The starting design is a 76-residue minibinder that lays its first helix across a largely hydrophobic patch on a toprim domain-containing protein from Halobacillus. All structures here are modeled, so every effect on binding is a prediction and not a measurement.

Target sequence: MDIGKPNSIHHFESPINALSYWSIKKGKLQDTRLVSMSGLKRQTMVDEIKRMGKEGLKVNQITFCTDNDNAGREFAHKYNKLFVKVKSSVYLPMQKDWNEELNMNTKNKSVSRKEINYKE

Starting binder: QTRPFQVTLGGETLTGTMPKNSYANNIVMIVPILGEEFSKSDKEFLRKMSKRILKTSKNKDERRLARMVLKYLKNQ

Folding the sequences together gives this model.
């Protein structure tokens, strides 16, 4: 799913999580592609960078939006650490995943976001 | 606007600067993810992007990156 003319990528573990994140942000997203890896797959990240390049799109930032469990956190921090001088960040839900975060926001009508890590 | 970049390929490390929006960044992201375990498709992408950089960019460091990548791919 493309917001504006994408120059960044947000990676999710599933399509429902990407849609949940989009719903939570309610139009605050700019110039990014929301991508489901359908799990935790490094090749999906590479393939999307390649696809954007073939489409004439330059990628200037990657954001890891995996589930907030051990596997999701490990994946996000592993690849975030590999980037030297590349703009990347880890931005996980406060709940166990973005779909549960959306459900919690709907019940409580409260929104609280925490940016866990990013690199400059 | 420019930003620094660093990439290591074939045991050689290149540092420099590039425009904020650059195909060089697409290259610099892929290399550490794959750790030089490039498929044929990955190599084709790296070659195409490097050639596009040389055709379109006047930035010295982006062009150095593109030449480094093409040299690496030739020696594979």
């Amino acid at each position: 799913m493309d917001i504006g003319k994408p120059n960044s990528i947000h990676h999710f573990e599933s399509p429902i999580n990407a849609l949940s994140y989009w719903s939570i942000k309610k139009g605050k997203l700019q110039d990014t592609r929301l991508v489901s890896m359908s799990g935790l797959k490094r090749q999906t990240m590479v393939d999307e960078i390649k696809r954007m390049g073939k489409e004439g799109l330059k990628v200037n930032q990657i954001t890891f939006c995996t589930d907030n469990d051990n596997a999701g956190r490990e994946f996000a921090h592993k690849y975030n650490k590999l980037f030297v001088k590349v703009k990347s960040s880890v931005y996980l839900p406060m709940q166990k995943d973005w779909n549960e975060e959306l459900n919690m926001n709907t019940k409580n009508k409260s929104v609280s976001r925490k940016e866990i890590n990013y690199k400059e | 606007q420019t930003r620094p970049f660093q990439v290591t390929l074939g045991g050689e490390t290149l540092t420099g600067t590039m425009p904020k929006n650059s195909y060089a960044n697409n290259i610099v992201m892929i290399v550490p993810i794959l750790g030089e375990e490039f498929s044929k498709s990955d190599k084709e992408f790296l070659r195409k992007m490097s050639k596009r950089i040389l055709k379109t960019s006047k930035n010295k460091d982006e062009r150095r990156l593109a030449r480094m990548v093409l040299k690496y791919l030739k020696n594979q």

On that helix, M29, I30, P32, I33 and L34 cover a target surface that includes V46, I49, V59 and F83, while the binder's Y23, N25 and N26 hydrogen-bond to the backbone of the target loop from G56 to V59. The binder's second helix brings S41, D42 and F45 against target K50, and its first strand reaches target N60 and K85. Binder E37 forms a salt bridge with target R42. Each variant is made from, and compared with, the best design so far, called the parent sequence.

I30→V + D42→P is expected to reduce affinity sharply. In the parent sequence, I30 rests on target V46, I49 and K50, and D42 pairs with that same lysine. The variant has no reliable binding position. Valine may leave a packing gap, and proline removes the charge and may distort the second helix, but the effects cannot be separated.

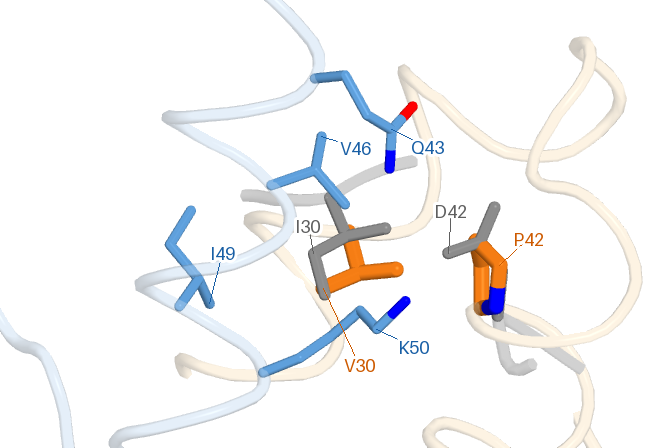
I30→V + D42→P is overlaid on the parent pose near target Q43, V46, I49 and K50, with old side chains gray, new ones orange and target residues blue. Dashes in these pictures mark polar contacts in a single prediction; the text follows the consensus of the predictions, so the two can differ.

With Q6→Y + Y23→L, the expected result is greatly reduced affinity. On the binder's first strand, tyrosine keeps glutamine's contact with target K85 but loses V84. Leucine at 23 still touches target K58, but gives up both the packing and the hydrogen bond at G56. A flat ring may cover this glycine better than a branched side chain, although either edit could be responsible.

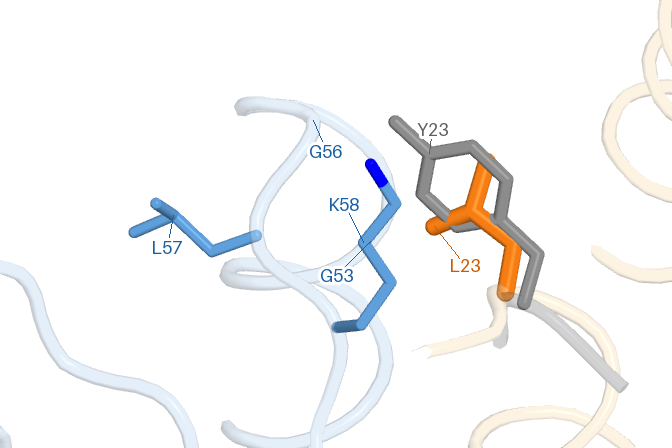
Y23→L is shown beside target G53, G56, L57 and K58.

N21→P + Y23→E + I33→A is also expected to reduce affinity substantially, and no dependable complex emerges. Proline cannot reproduce the side-chain hydrogen bonding of N21, which engages target N60, and glutamate puts a charge where a ring lay against the target loop. Alanine removes most of I33, which spans target R42, M45, V46, Y79 and F83. Any of these losses could matter.

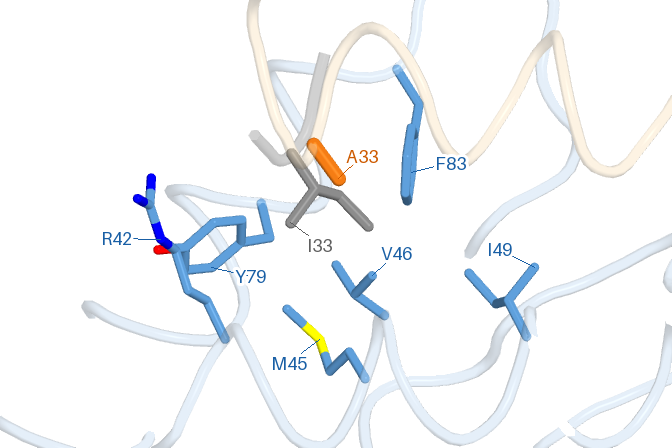
I33→A is overlaid on the parent pose among target R42, M45, V46, Y79 and F83.

The combination Q6→I + Y23→L + N26→W is expected to reduce affinity by a wide margin, leaving the binder's placement uncertain. Binder N26 sits against target I49 and V59 and hydrogen-bonds to the backbone of L57 and V59. A small amide suits exposed backbone because it can both donate and accept hydrogen bonds. Tryptophan is probably too bulky here, though the other edits may share the blame.

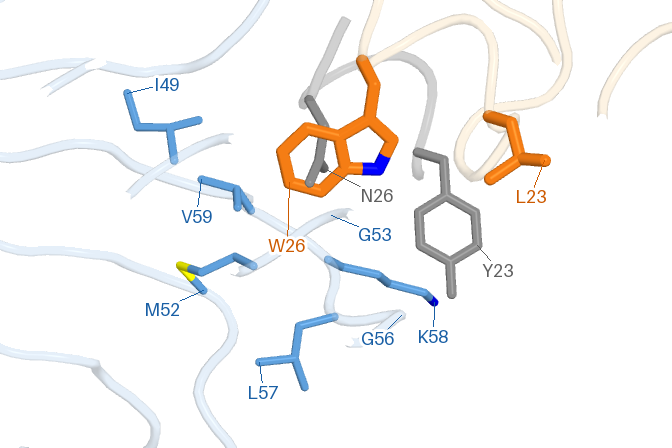
N26→W and Y23→L appear with target I49, M52, G53 and G56 through V59.

For I30→F + M49→F + R52→K, strongly reduced affinity is expected. Both phenylalanines keep the target partners of the residues they replace: V46, I49 and K50 for position 30, and G53 for position 49. Lysine loses arginine's hydrogen bond to the target G53 backbone and only grazes G56. Despite gains near target N60 and K87, binder N26 and M29 lose target I49, and binder P32 loses target F83. The added bulk may unseat the first helix.

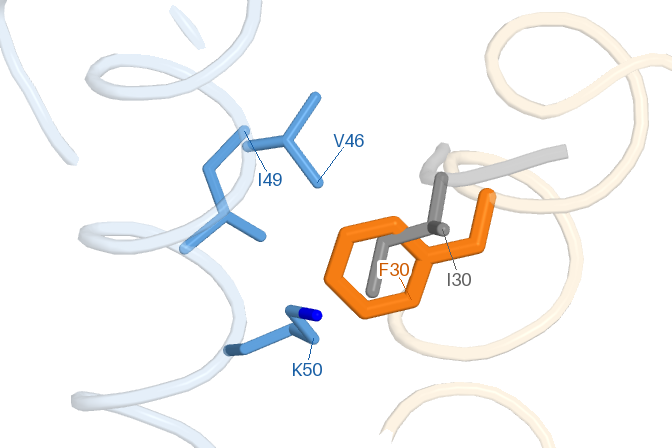
I30→F is shown against target V46, I49 and K50.

On its own, M18→I is expected to reduce affinity. This position on the binder's second strand has no lasting contact with the target in either form, so the effect is presumably indirect. Binder N26 and M29 lose their packing against target I49, and the backbone of binder I33 loses a hydrogen bond to target R42. A new bond from binder D42 to target Q43 apparently does not compensate.

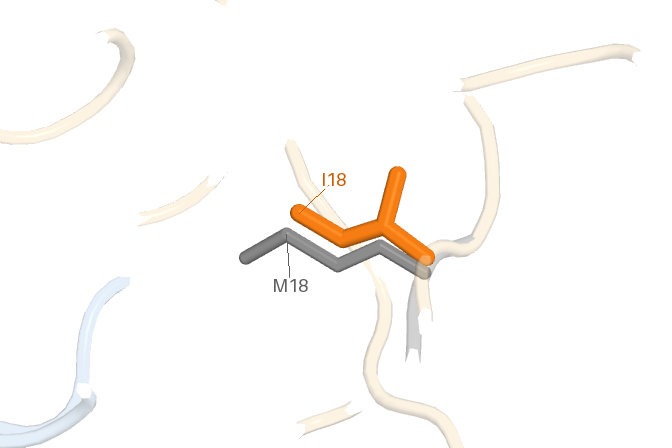
M18→I is shown with no target residue near enough to draw.

I33→V + F45→E is expected to reduce affinity severely, and the variant finds no convincing fit. Valine shortens the side chain that lies between the target's R42–V46 stretch and its aromatic Y79 and F83. Binder F45 lies along target K50, G53 and K54. Glutamate might seem a natural partner for those lysines, but their long hydrocarbon stems may be better served by a ring. The pair does not reveal which edit costs more.

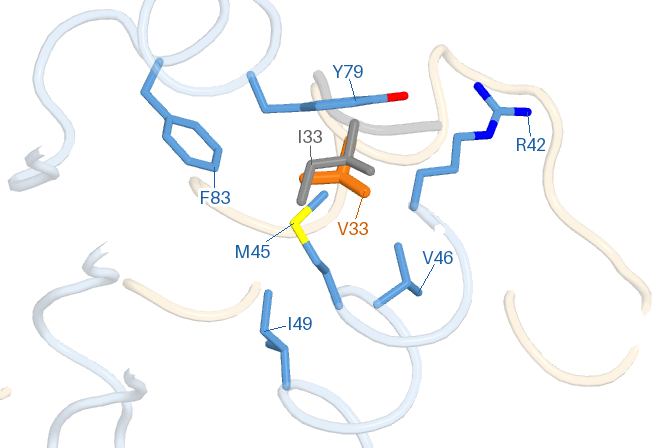
I33→V is superimposed on the parent pose beside target R42, M45, V46, Y79 and F83.

M18→I + Y23→F + K71→E is expected to enhance affinity. Phenylalanine keeps the ring against target G56 and K58 while dropping tyrosine's hydrogen bond, which suggests that the ring matters more than the hydroxyl. Binder positions 18 and 71, the latter on the third helix, make no sustained target contact before or after. Binder M29 loses target I49, and binder R52 loses its bond to target G53, so the contacts do not explain the gain. Since M18→I was unfavorable alone, the benefit probably comes from the other edits or from the combination. All three enter the parent sequence.

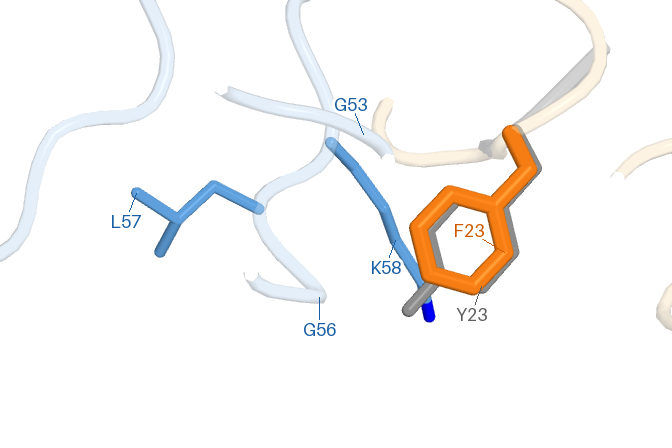
Y23→F is shown beside target G53, G56, L57 and K58.

On this background, R3→M + N25→R is expected to reduce affinity markedly. Binder R3 hydrogen-bonds to the backbone of target N60, while binder N25 now only brushes target V59 and N60. The variant cannot be placed with confidence. Methionine lacks a side-chain hydrogen-bond donor, and arginine at 25 may crowd the loop or be repelled by nearby target K87.

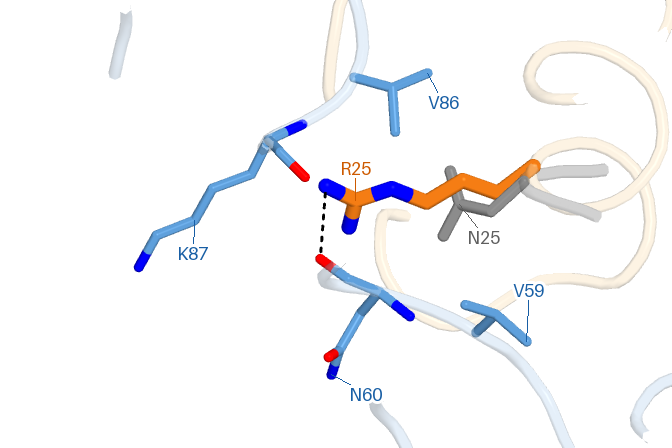
N25→R appears with target V59, N60, V86 and K87.

D42→E is expected to reduce affinity greatly. The parent's aspartate hydrogen-bonds to target Q43 and forms a salt bridge with K50, despite lying near the target's negatively charged D47. Glutamate makes only glancing contact with target Q43, V46 and K50. The bridge from binder E37 to target R42 also disappears, as does the contact of binder P4 with target K85. Because the charge is unchanged, the extra length is the likely problem.

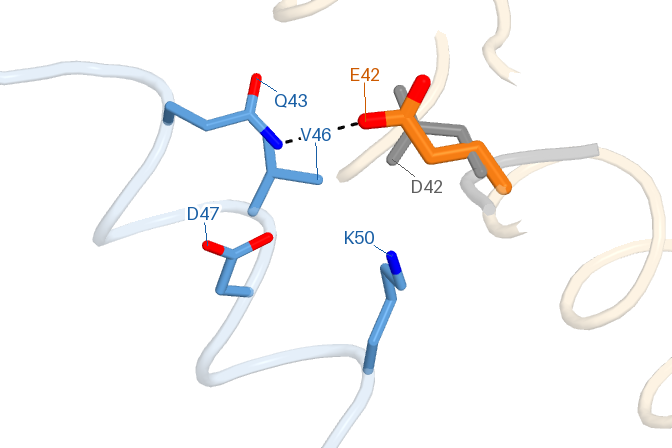
D42→E is shown among target Q43, V46, D47 and K50.

At the same position, D42→S is expected to reduce affinity steeply as well, with no trustworthy bound arrangement. Serine is short and can form hydrogen bonds, but cannot make a salt bridge to target K50. Together with the glutamate result, this suggests that the site needs both the charge and the reach of aspartate.

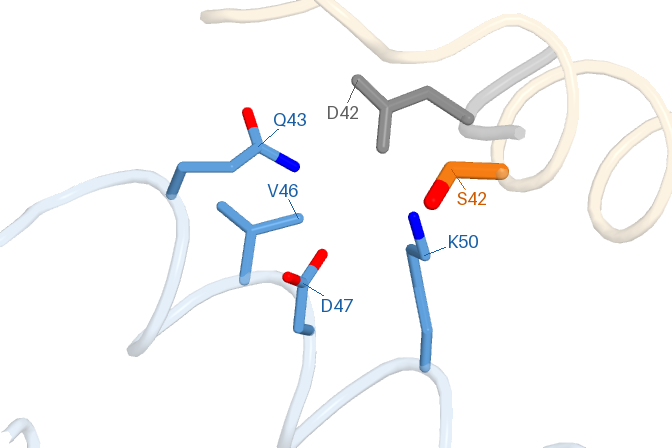
D42→S is overlaid on the parent pose near target Q43, V46, D47 and K50.

R3→Q is expected to leave affinity essentially unchanged. Glutamine preserves the hydrogen bond to the target N60 backbone, so arginine's charge seems dispensable. Elsewhere, binder M29 gains target F83, while binder N21 loses its bond to target N60. The parent sequence keeps R3.

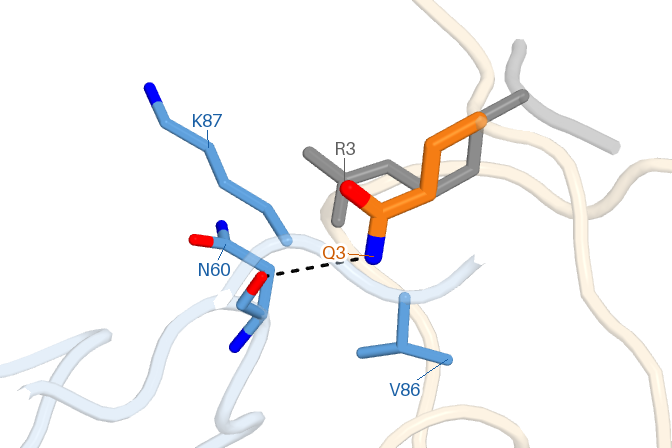
R3→Q appears beside target N60, V86 and K87.

From Q6→T + F23→D + N26→Q, much reduced affinity is expected, and the binding position becomes unclear. In the parent sequence, Q6 touches target V84, F23 covers target G56 and K58, and N26 bonds to the backbone of target L57 and V59. Aspartate removes the ring's broad surface, and glutamine may carry the amide beyond its backbone partners. None of the edits is isolated here.

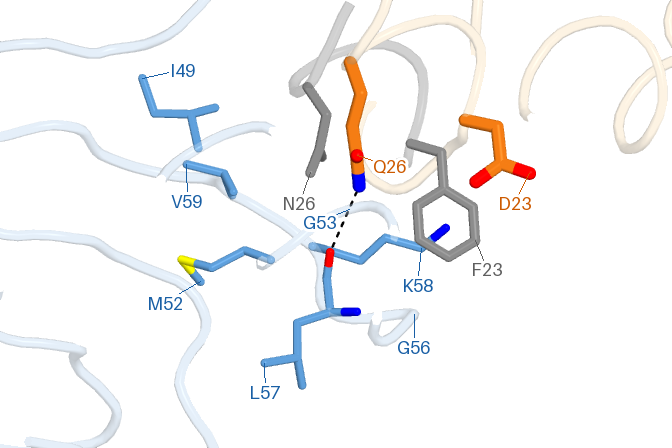
N26→Q and F23→D are shown with target I49, M52, G53 and G56 through V59.

P32→K is expected to enhance affinity. Proline rests against target L82 and F83, whereas lysine lies along F83 and V86 and hydrogen-bonds to the backbone of V84. Its hydrocarbon stem and polar tip appear well suited to a loop that offers both hydrophobic side chains and exposed backbone. Removing proline may also relax the first helix: binder M29 regains target I49 and binder L34 reaches target R42, although binder Q6 loses target V84. This variant becomes the parent sequence.

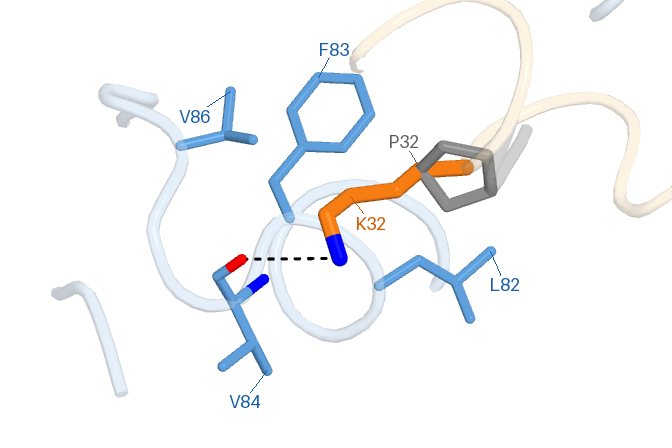
P32→K is shown against target L82, F83, V84 and V86.

Q6→Y + L34→F + F45→W is expected to reduce affinity heavily, and yields no well-defined complex. Binder Q6 by now only skims target K85, but L34 fits against target R42 and V46, and F45 against target K50, G53 and K54. Each edit enlarges a side chain, so crowding at the already occupied sites is a plausible cause.

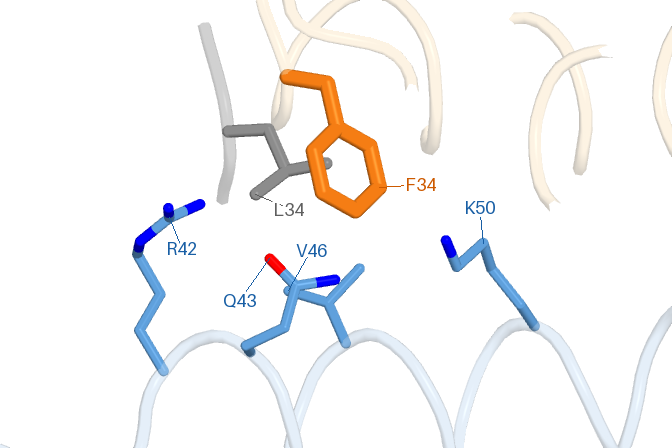
L34→F appears with target R42, Q43, V46 and K50.

With K20→E + V28→I, enhanced affinity is expected. Both positions lie at the rim of the interface. In a binder loop, glutamate keeps lysine's faint contact with target N60 and also approaches K87, where the reversed charge may be attractive. On the first helix, isoleucine touches target V86 only lightly, as valine did, while neighboring binder M29 gains target F83. Neither edit can be credited alone, and both are carried forward.

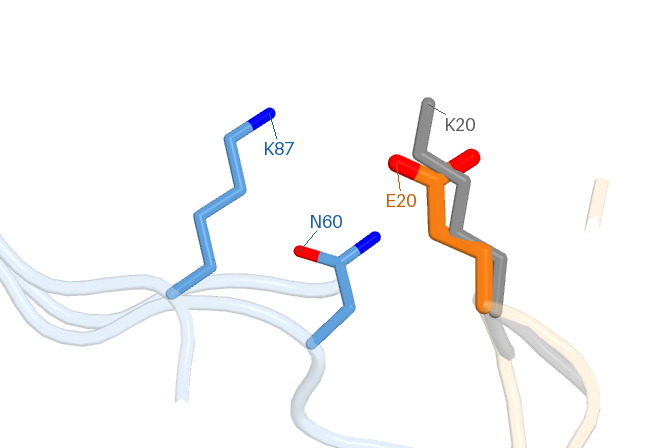
K20→E is shown near target N60 and K87.

I30→A is expected to reduce affinity drastically. Isoleucine sits against target V46 and I49, and without it the binder has no reliable placement. Alanine probably leaves a hollow in the hydrophobic center of the interface, and this single edit points directly to the importance of position 30.

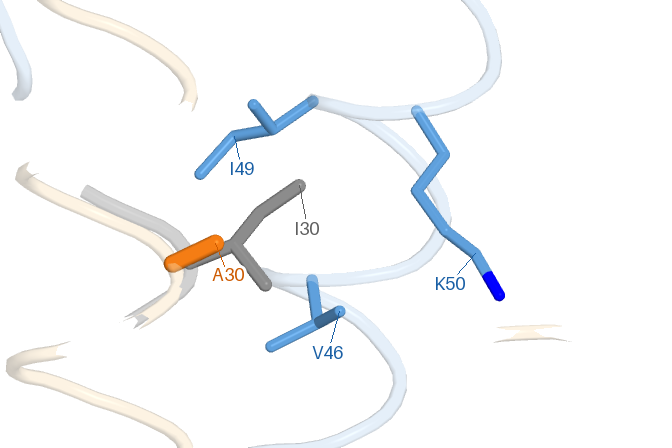
I30→A is overlaid on the parent pose beside target V46, I49 and K50.

The best design overall carries M18→I + K20→E + Y23→F + V28→I + P32→K + K71→E. Together these edits are expected to enhance affinity greatly over the start, and the interface is modeled with confidence.

Final binder: QTRPFQVTLGGETLTGTIPENSFANNIIMIVKILGEEFSKSDKEFLRKMSKRILKTSKNKDERRLARMVLEYLKNQ

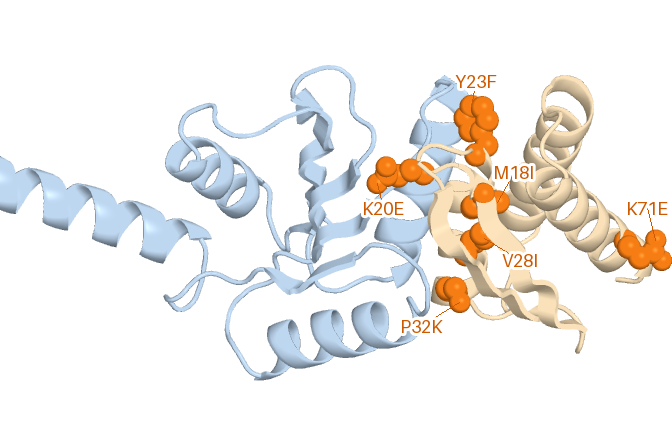
The final complex shows the target in pale blue and the binder in pale orange, with side chains that differ from the start as orange spheres.

For this target, the predictions favor a binder helix with medium-sized hydrophobic side chains, M29, I30, I33 and L34, over the target patch around V46, I49 and F83. On one flank, they favor a ring at binder position 23 and a short amide at 26 against the target's G56–V59 loop. On the other, they prefer lysine to proline at binder position 32, reaching the backbone of target V84. Target K50 is best met by aspartate at binder position 42, with S41 and F45 alongside, while binder E37 pairs with target R42. At the rim, binder position 3 accepts arginine or glutamine, and glutamate at 20 with isoleucine at 28 is favored as a pair. The predictions argue most directly against cutting I30 down to alanine and against lengthening or neutralizing D42. Less directly, from combined edits, they disfavor shrinking I33, removing the rings at 23 and 45, and forcing bulky aromatics into binder positions 26, 30 and 34.